A helical minibinder against a SnoaL-like protein

The target was a bacterial protein containing a SnoaL-like domain. Its site comprised a helical face, running from Q3 to M18, and a neighbouring loop and strand, from G68 to L76.

Target sequence: MSQENIIMVGKIYAAFAMGDVQTVFASFAPEIEWQAAENSPAAKGSPYHGLDEVREGVFMLIGNEFPGLEMRLDELLDAGDKVVALGAYIGSRKSTGKPFLAQFAHIWTIAAGKVAKFQHYTDTYQFAETAKIADGRTCWRRHRRAEPINYWICTNRQAAYF

Starting binder sequence: SKEELYKLFKKFLKQLKKFLKEYKKAKAKGEPTDKFKEAAVRFIIIFAQLYKNSKGDKGFKKLYKEAKKIYKEII

Folding the sequences together gives this model.
Amino acid sequence: MSQENIIMVGKIYAAFAMGDVQTVFASFAPEIEWQAAENSPAAKGSPYHGLDEVREGVFMLIGNEFPGLEMRLDELLDAGDKVVALGAYIGSRKSTGKPFLAQFAHIWTIAAGKVAKFQHYTDTYQFAETAKIADGRTCWRRHRRAEPINYWICTNRQAAYF
Amino acid sequence: SKEELYKLFKKFLKQLKKFLKEYKKAKAKGEPTDKFKEAAVRFIIIFAQLYKNSKGDKGFKKLYKEAKKIYKEII
């Protein structure tokens, strides 16, 4: 039961990485409750109720402001009817060009084989800093394209040897 | 460099193909396959990112297509 929840949630992250948003939304219950991290980019419309609000308030925001967002998935923890995902966001804010590397915790509540609830926690200070224009222009040089890929490769080295 | 990433992609794809063979052995014996599914998720995330960063390079696209086929077979 719980192992199937781990795999189900893993498939959501895989679908997101593949750009398969349709499969991501197929995993959500029609009455999904989505709680954004306080002070995060999606916080103002939170909580979101149902698929249309999540699509418009969260996923359209990601697509418009954080194109190319990467999620480094470090752990999936079994907590019964919940799965806790630990990792980090890697990317840059489109409007300012400023980079981020922000830790997250995602809590997925599973009921009847669908995601019933999502709770987001992240490093909101990093996202607030990416909205600033003046002194942040030089920071993005430390988040080069090759660095995120190298980091992913190193983090997933053990999985690659199975 | 782009060439180094392409070689790395091919190396990981070779490892994924070897992993598929071990999955098939375990499945045929009726052994639990959950660890293979968890690993396949991690592999496909890496490949998707490598392909995305190639900006649609045809060589990377071909390798990514092979990787997706193996992922779907395990999942």

The binder, a 75-residue minibinder, faced this site mainly with its second helix, supported by its third. Nothing was measured in the laboratory, and all structures and effects on binding came from computation. Each step made one or more substitutions in the template, the best design up to that point, and was judged against it.

The first step combined F19L and A48P. Binder F19, in the first helix, had no lasting contact with the target, while A48, in the second, lay against target A17 and M18. With both in place, the binder was predicted to bind far more loosely, and no reliable bound arrangement emerged. Proline lacks the backbone NH that a helix needs and was the likelier cause, although the two substitutions were not separated.

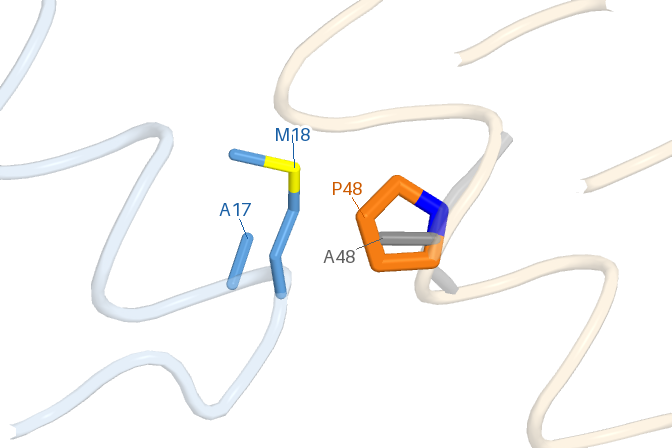
A48P beside target A17 and M18, with the variant laid onto the earlier design's pose; close-ups show the old side chain gray, the new one orange and target residues blue. Only one of the repeated predictions is pictured each time, with dashes for its possible hydrogen bonds; the text goes by what most predictions agree on, which may be fewer bonds.

The next step made A48T alone, at the same contact with target A17 and M18. Introduced into this binder, it was a predicted setback for binding. Threonine kept A17 but lost M18. Binder E38 and V41 picked up target I7 and K11, respectively, while binder R42 lost its hydrogen bond to the backbone of target L73. The branched side chain probably crowded a close approach and shifted the helix.

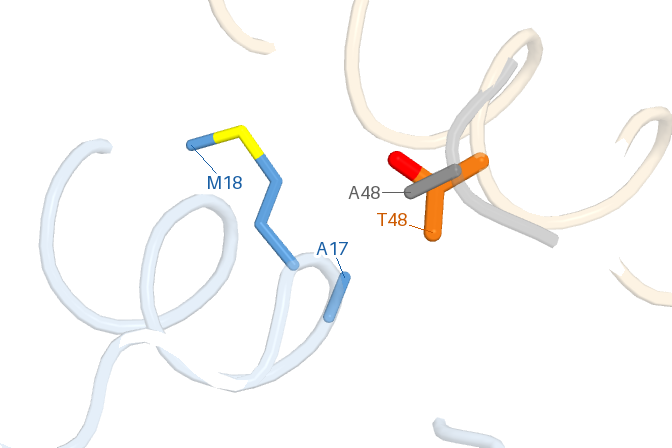
A48T with target A17 and M18.

Q15L replaced a glutamine of the binder's first helix that had no regular partner on the target. The computed result was weaker binding, and the variant could not be placed on the target with confidence. The contacts did not explain this loss.

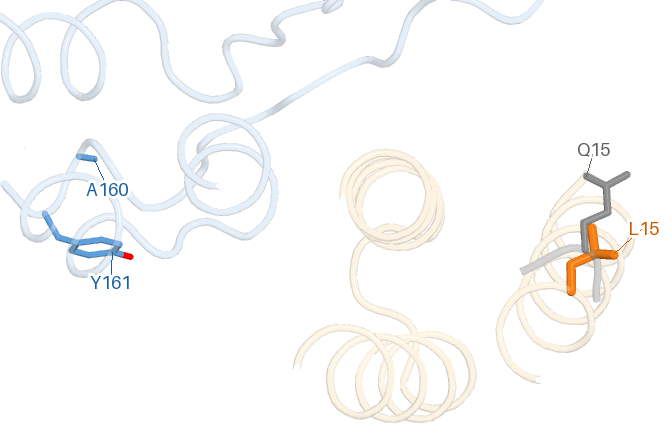
Q15L with target A160 and Y161.

R42F and N53H came together, both in the second helix. Binder R42 had hydrogen-bonded to the backbone of target L73, and N53 had grazed target E70. In terms of predicted binding, the pair was a long way back from the template, and it left the binding mode uncertain. A ring at either position may have fitted poorly against the strand, but neither could be singled out.

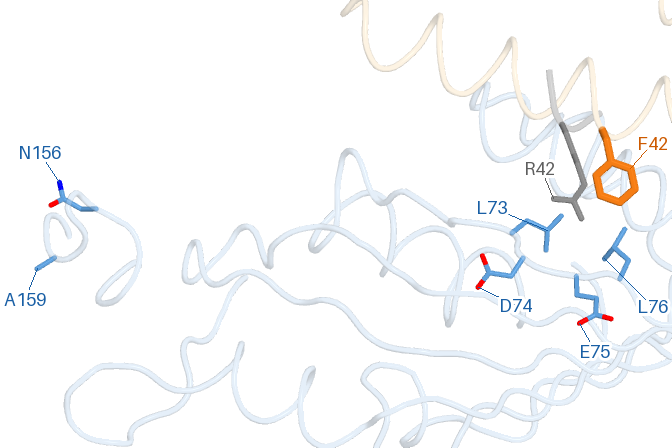
R42F with target L73, D74, E75, L76, N156 and A159.

D34F replaced an aspartate early in the binder's second helix that rested against target Q3 and I7. Under this substitution, predicted affinity went up. Phenylalanine retained both contacts and reached target I6 as well. A nonpolar ring presumably suited the two isoleucines better than a carboxylate, which is costly to withdraw from water. The variant became the template.

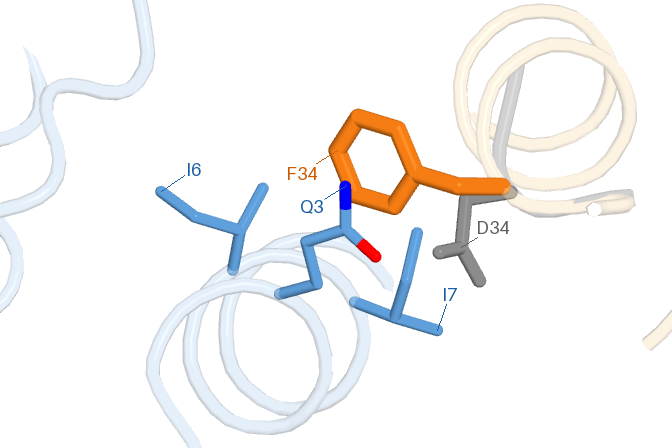
D34F with target Q3, I6 and I7.

I44M altered a binder residue that sat against target M18. Upon this substitution, the complex was expected to form about as readily as before. Methionine held the same contact, while binder R42 lost a hydrogen bond to the backbone of target D74. Either sizeable nonpolar side chain seemed adequate, and the template kept isoleucine.

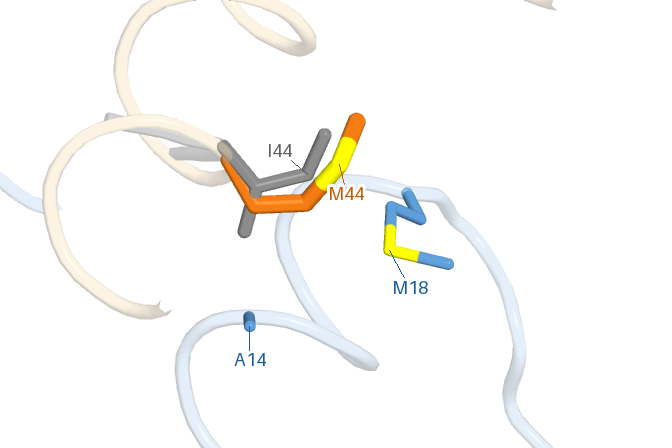
I44M with target A14 and M18.

K37L, I44A and Y71F formed a single step. Binder K37 had lain on target I7 and I44 on M18, while Y71, in the third helix, had brushed K11, A14 and M18. Once all three were made, the binder was modelled as binding much more loosely, with no dependable position on the target. Shrinking residue 44 may have uncovered target M18, but the other substitutions could also have contributed.

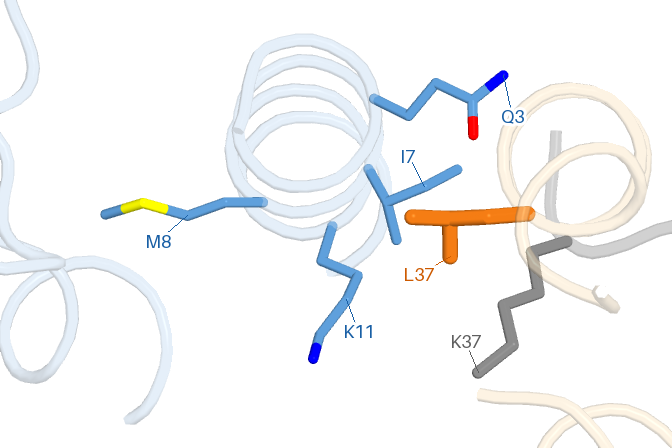
K37L with target Q3, I7, M8 and K11, the variant laid onto the earlier design's pose.

E38R reversed the charge of a binder residue that only skimmed target I7. It was a roughly neutral change for predicted binding and was not retained. Arginine made glancing contact with target I6, I7 and L76. These nonpolar neighbours offered no partner for either charge, which may explain the indifference.

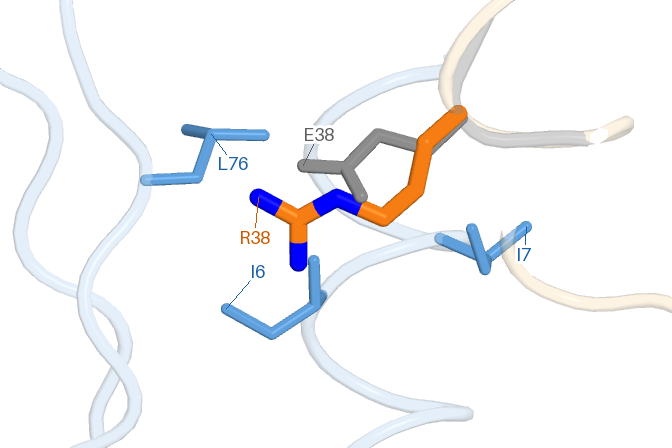
E38R with target I6, I7 and L76, the old binder laid onto the new pose.

The following step paired F34W with R42S. Binder F34 had covered target Q3, I6 and I7, and R42 had hydrogen-bonded to the backbone of target L73 and D74. The calculation gave far weaker binding and no trustworthy complex. Tryptophan may have been too bulky, or serine too short to reach the strand; the step could not distinguish these explanations.

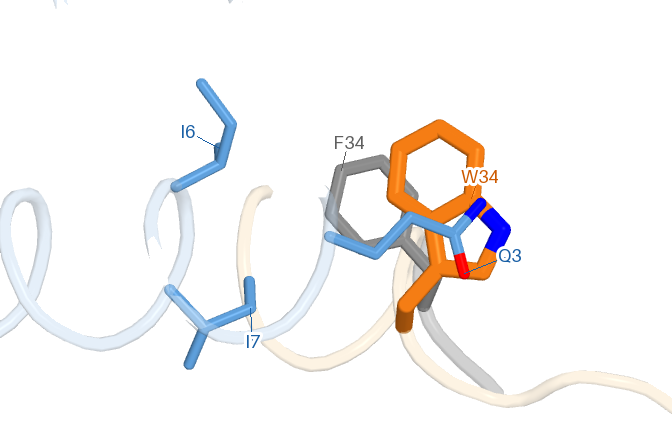
F34W with target Q3, I6 and I7, the variant laid onto the earlier design's pose.

Y71V exchanged the binder tyrosine that lightly touched target K11, A14 and M18. For predicted binding, this was a large retreat from the template, and the bound arrangement was unresolved. Such light contacts hardly accounted for the loss. The tyrosine may also have braced the binder's own helices, a role that the smaller valine, a poor helix former, would struggle to fill.

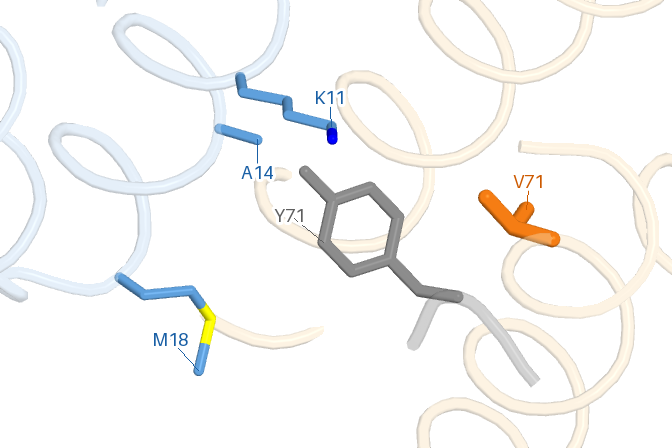
Y71V with target K11, A14 and M18.

F19Y and Q49N were made together. Binder F19 had no persistent target contact, and Q49 lay against target E70. Under the pair, computed affinity rose. Y19 still made no lasting contact, N49 stayed on E70, and binder I45 now also reached target L73. The shorter amide may have let the helix settle toward the strand, though an indirect effect of the tyrosine was possible. Both substitutions were carried forward.

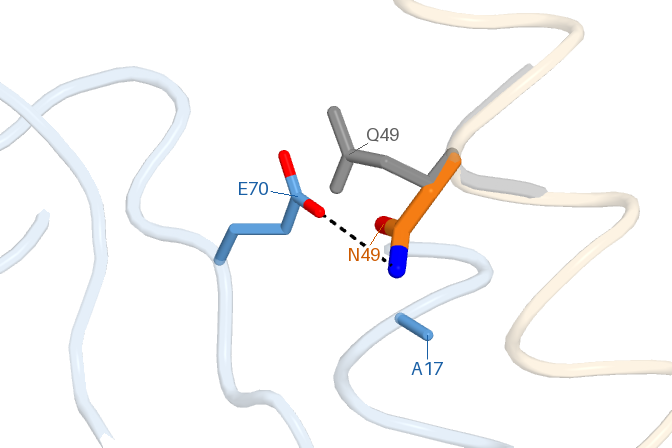
Q49N with target A17 and E70.

N49V then replaced the new binder asparagine beside target E70. Upon this substitution, the complex was predicted to form less readily. Valine still touched E70, so the difference probably lay in the kind of contact. Glutamine and asparagine can both donate hydrogen bonds near a carboxylate, whereas valine shields it from water without compensation.

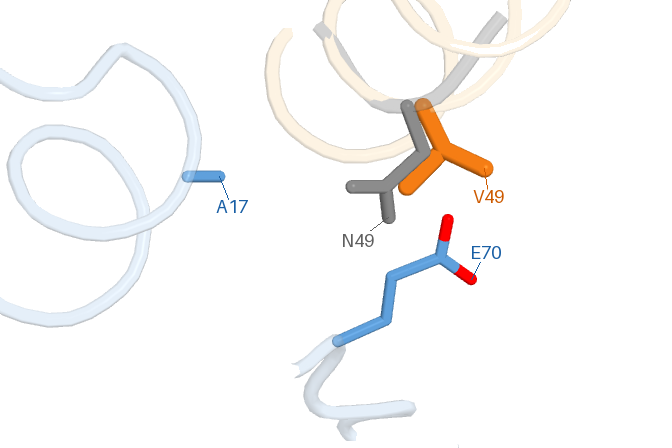
N49V with target A17 and E70.

I45N changed a central binder residue that pressed on target Y13, A14, A17 and L73. With asparagine there, the binder was expected to hold the target far more loosely, and no convincing placement was found. The isoleucine had bridged the target's helix and strand across a largely nonpolar surface, where an amide would probably be buried without adequate hydrogen-bond partners.

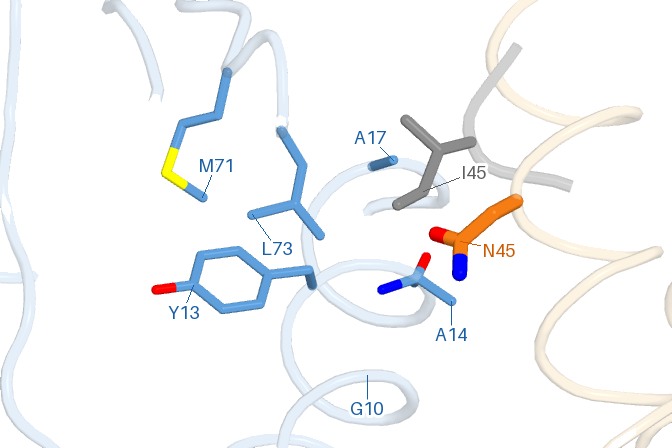
I45N with target G10, Y13, A14, A17, M71 and L73.

V41I enlarged the binder residue lying over target G10. Introduced into the template, it was a predicted improvement for binding. Isoleucine kept G10 and added target I7 and K11. Glycine leaves a hollow in a helical surface, and the extra carbon apparently helped to fill it out to its edges. The template took up I41.

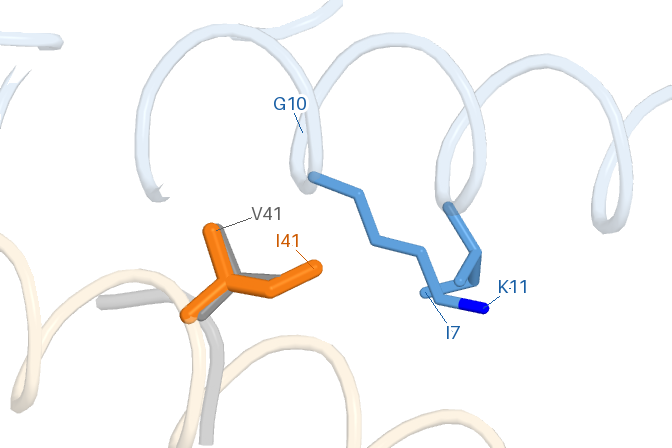
V41I with target I7, G10 and K11.

E38L, N53R and I75L made up the next step. Binder E38 had skimmed target I7, N53 had just reached target E70, and the terminal I75 had rested on target K11. Computed for the three together was tighter binding. R53 formed a salt bridge with E70, while L38 only brushed target I6, I7 and L76, and L75 only grazed K11. Binder K52 gained a hydrogen bond to the backbone of target L69, and R42 lost its bond to that of L73. The new polar links were a plausible source of the gain, although no substitution was isolated. All three entered the template.

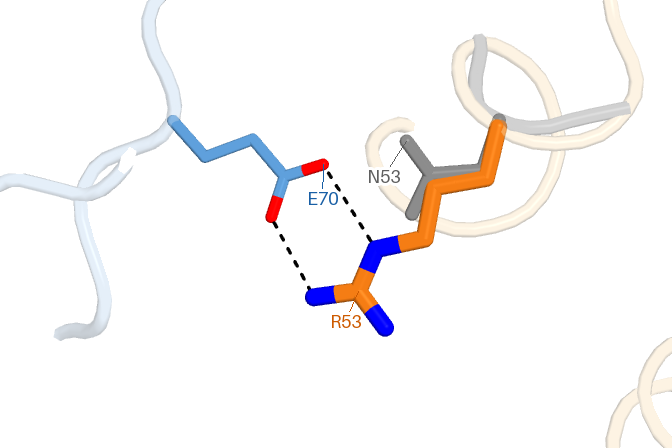
N53R with target E70.

P32N altered a binder loop residue with no consistent target contact. In terms of predicted binding, it was neither a clear gain nor a clear loss. Asparagine formed a hydrogen bond to target Q3, but an exposed bond at the rim may merely have replaced bonds to water. The template was unchanged.

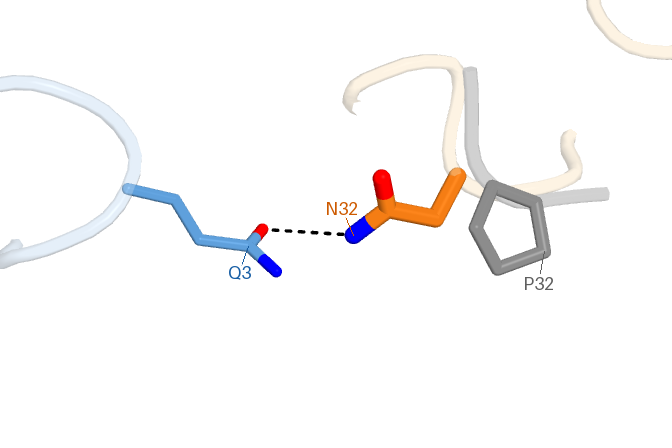
P32N with target Q3.

P32N was then combined with L5I and R42M. Binder P32 and L5, the latter in the first helix, had no stable target contacts, and R42 by now only brushed target L73, D74 and E75. Under these substitutions, predicted affinity held about steady. N32 again bonded to target Q3, and I5 made no lasting contact. M42 settled against target L73, and binder I41 added a contact with target K11. Arginine thus appeared dispensable at position 42 in this setting, with methionine a tolerable replacement. None of the three was kept.

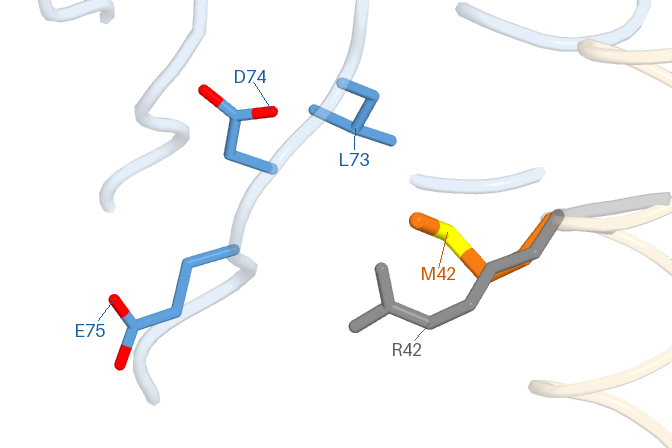
R42M with target L73, D74 and E75.

The best design overall therefore carried F19Y, D34F, E38L, V41I, Q49N, N53R and I75L. It was predicted to bind far better than the starting binder, and its interface was modelled with confidence.

Final binder sequence: SKEELYKLFKKFLKQLKKYLKEYKKAKAKGEPTFKFKLAAIRFIIIFANLYKRSKGDKGFKKLYKEAKKIYKEIL

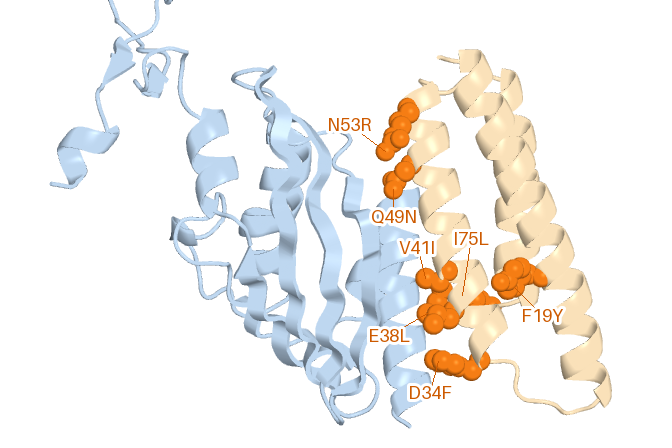
The whole final complex, with the target pale blue, the binder pale orange and the side chains that differ from the start as orange spheres.

For this target, the predictions favored a largely nonpolar stripe along the binder's second helix, with each side chain sized to its place. Phenylalanine at 34 covered target Q3, I6 and I7, with K37 also on I7. Isoleucine at 41 lay over G10, and isoleucine at 45 spanned Y13, A14, A17 and L73. Isoleucine or methionine served at 44, beside target M18, and a small alanine suited 48, against A17 and M18. From the third helix, binder K68 and Y71 completed the cover around M18.

At the target's loop and strand, the predictions favored polar partners: an amide at binder position 49 and arginine at 53 beside target E70, with K52 bonded to the backbone of L69. Reversing the charge at 38 or adding a rim hydrogen bond from 32 brought no computed benefit. The substitutions to avoid on their own evidence were asparagine at 45, threonine at 48, valine at 49 or 71, and leucine at 15. Proline at 48, alanine at 44, tryptophan at 34, and phenylalanine or serine at 42 were also suspect, but had been tried only alongside other substitutions.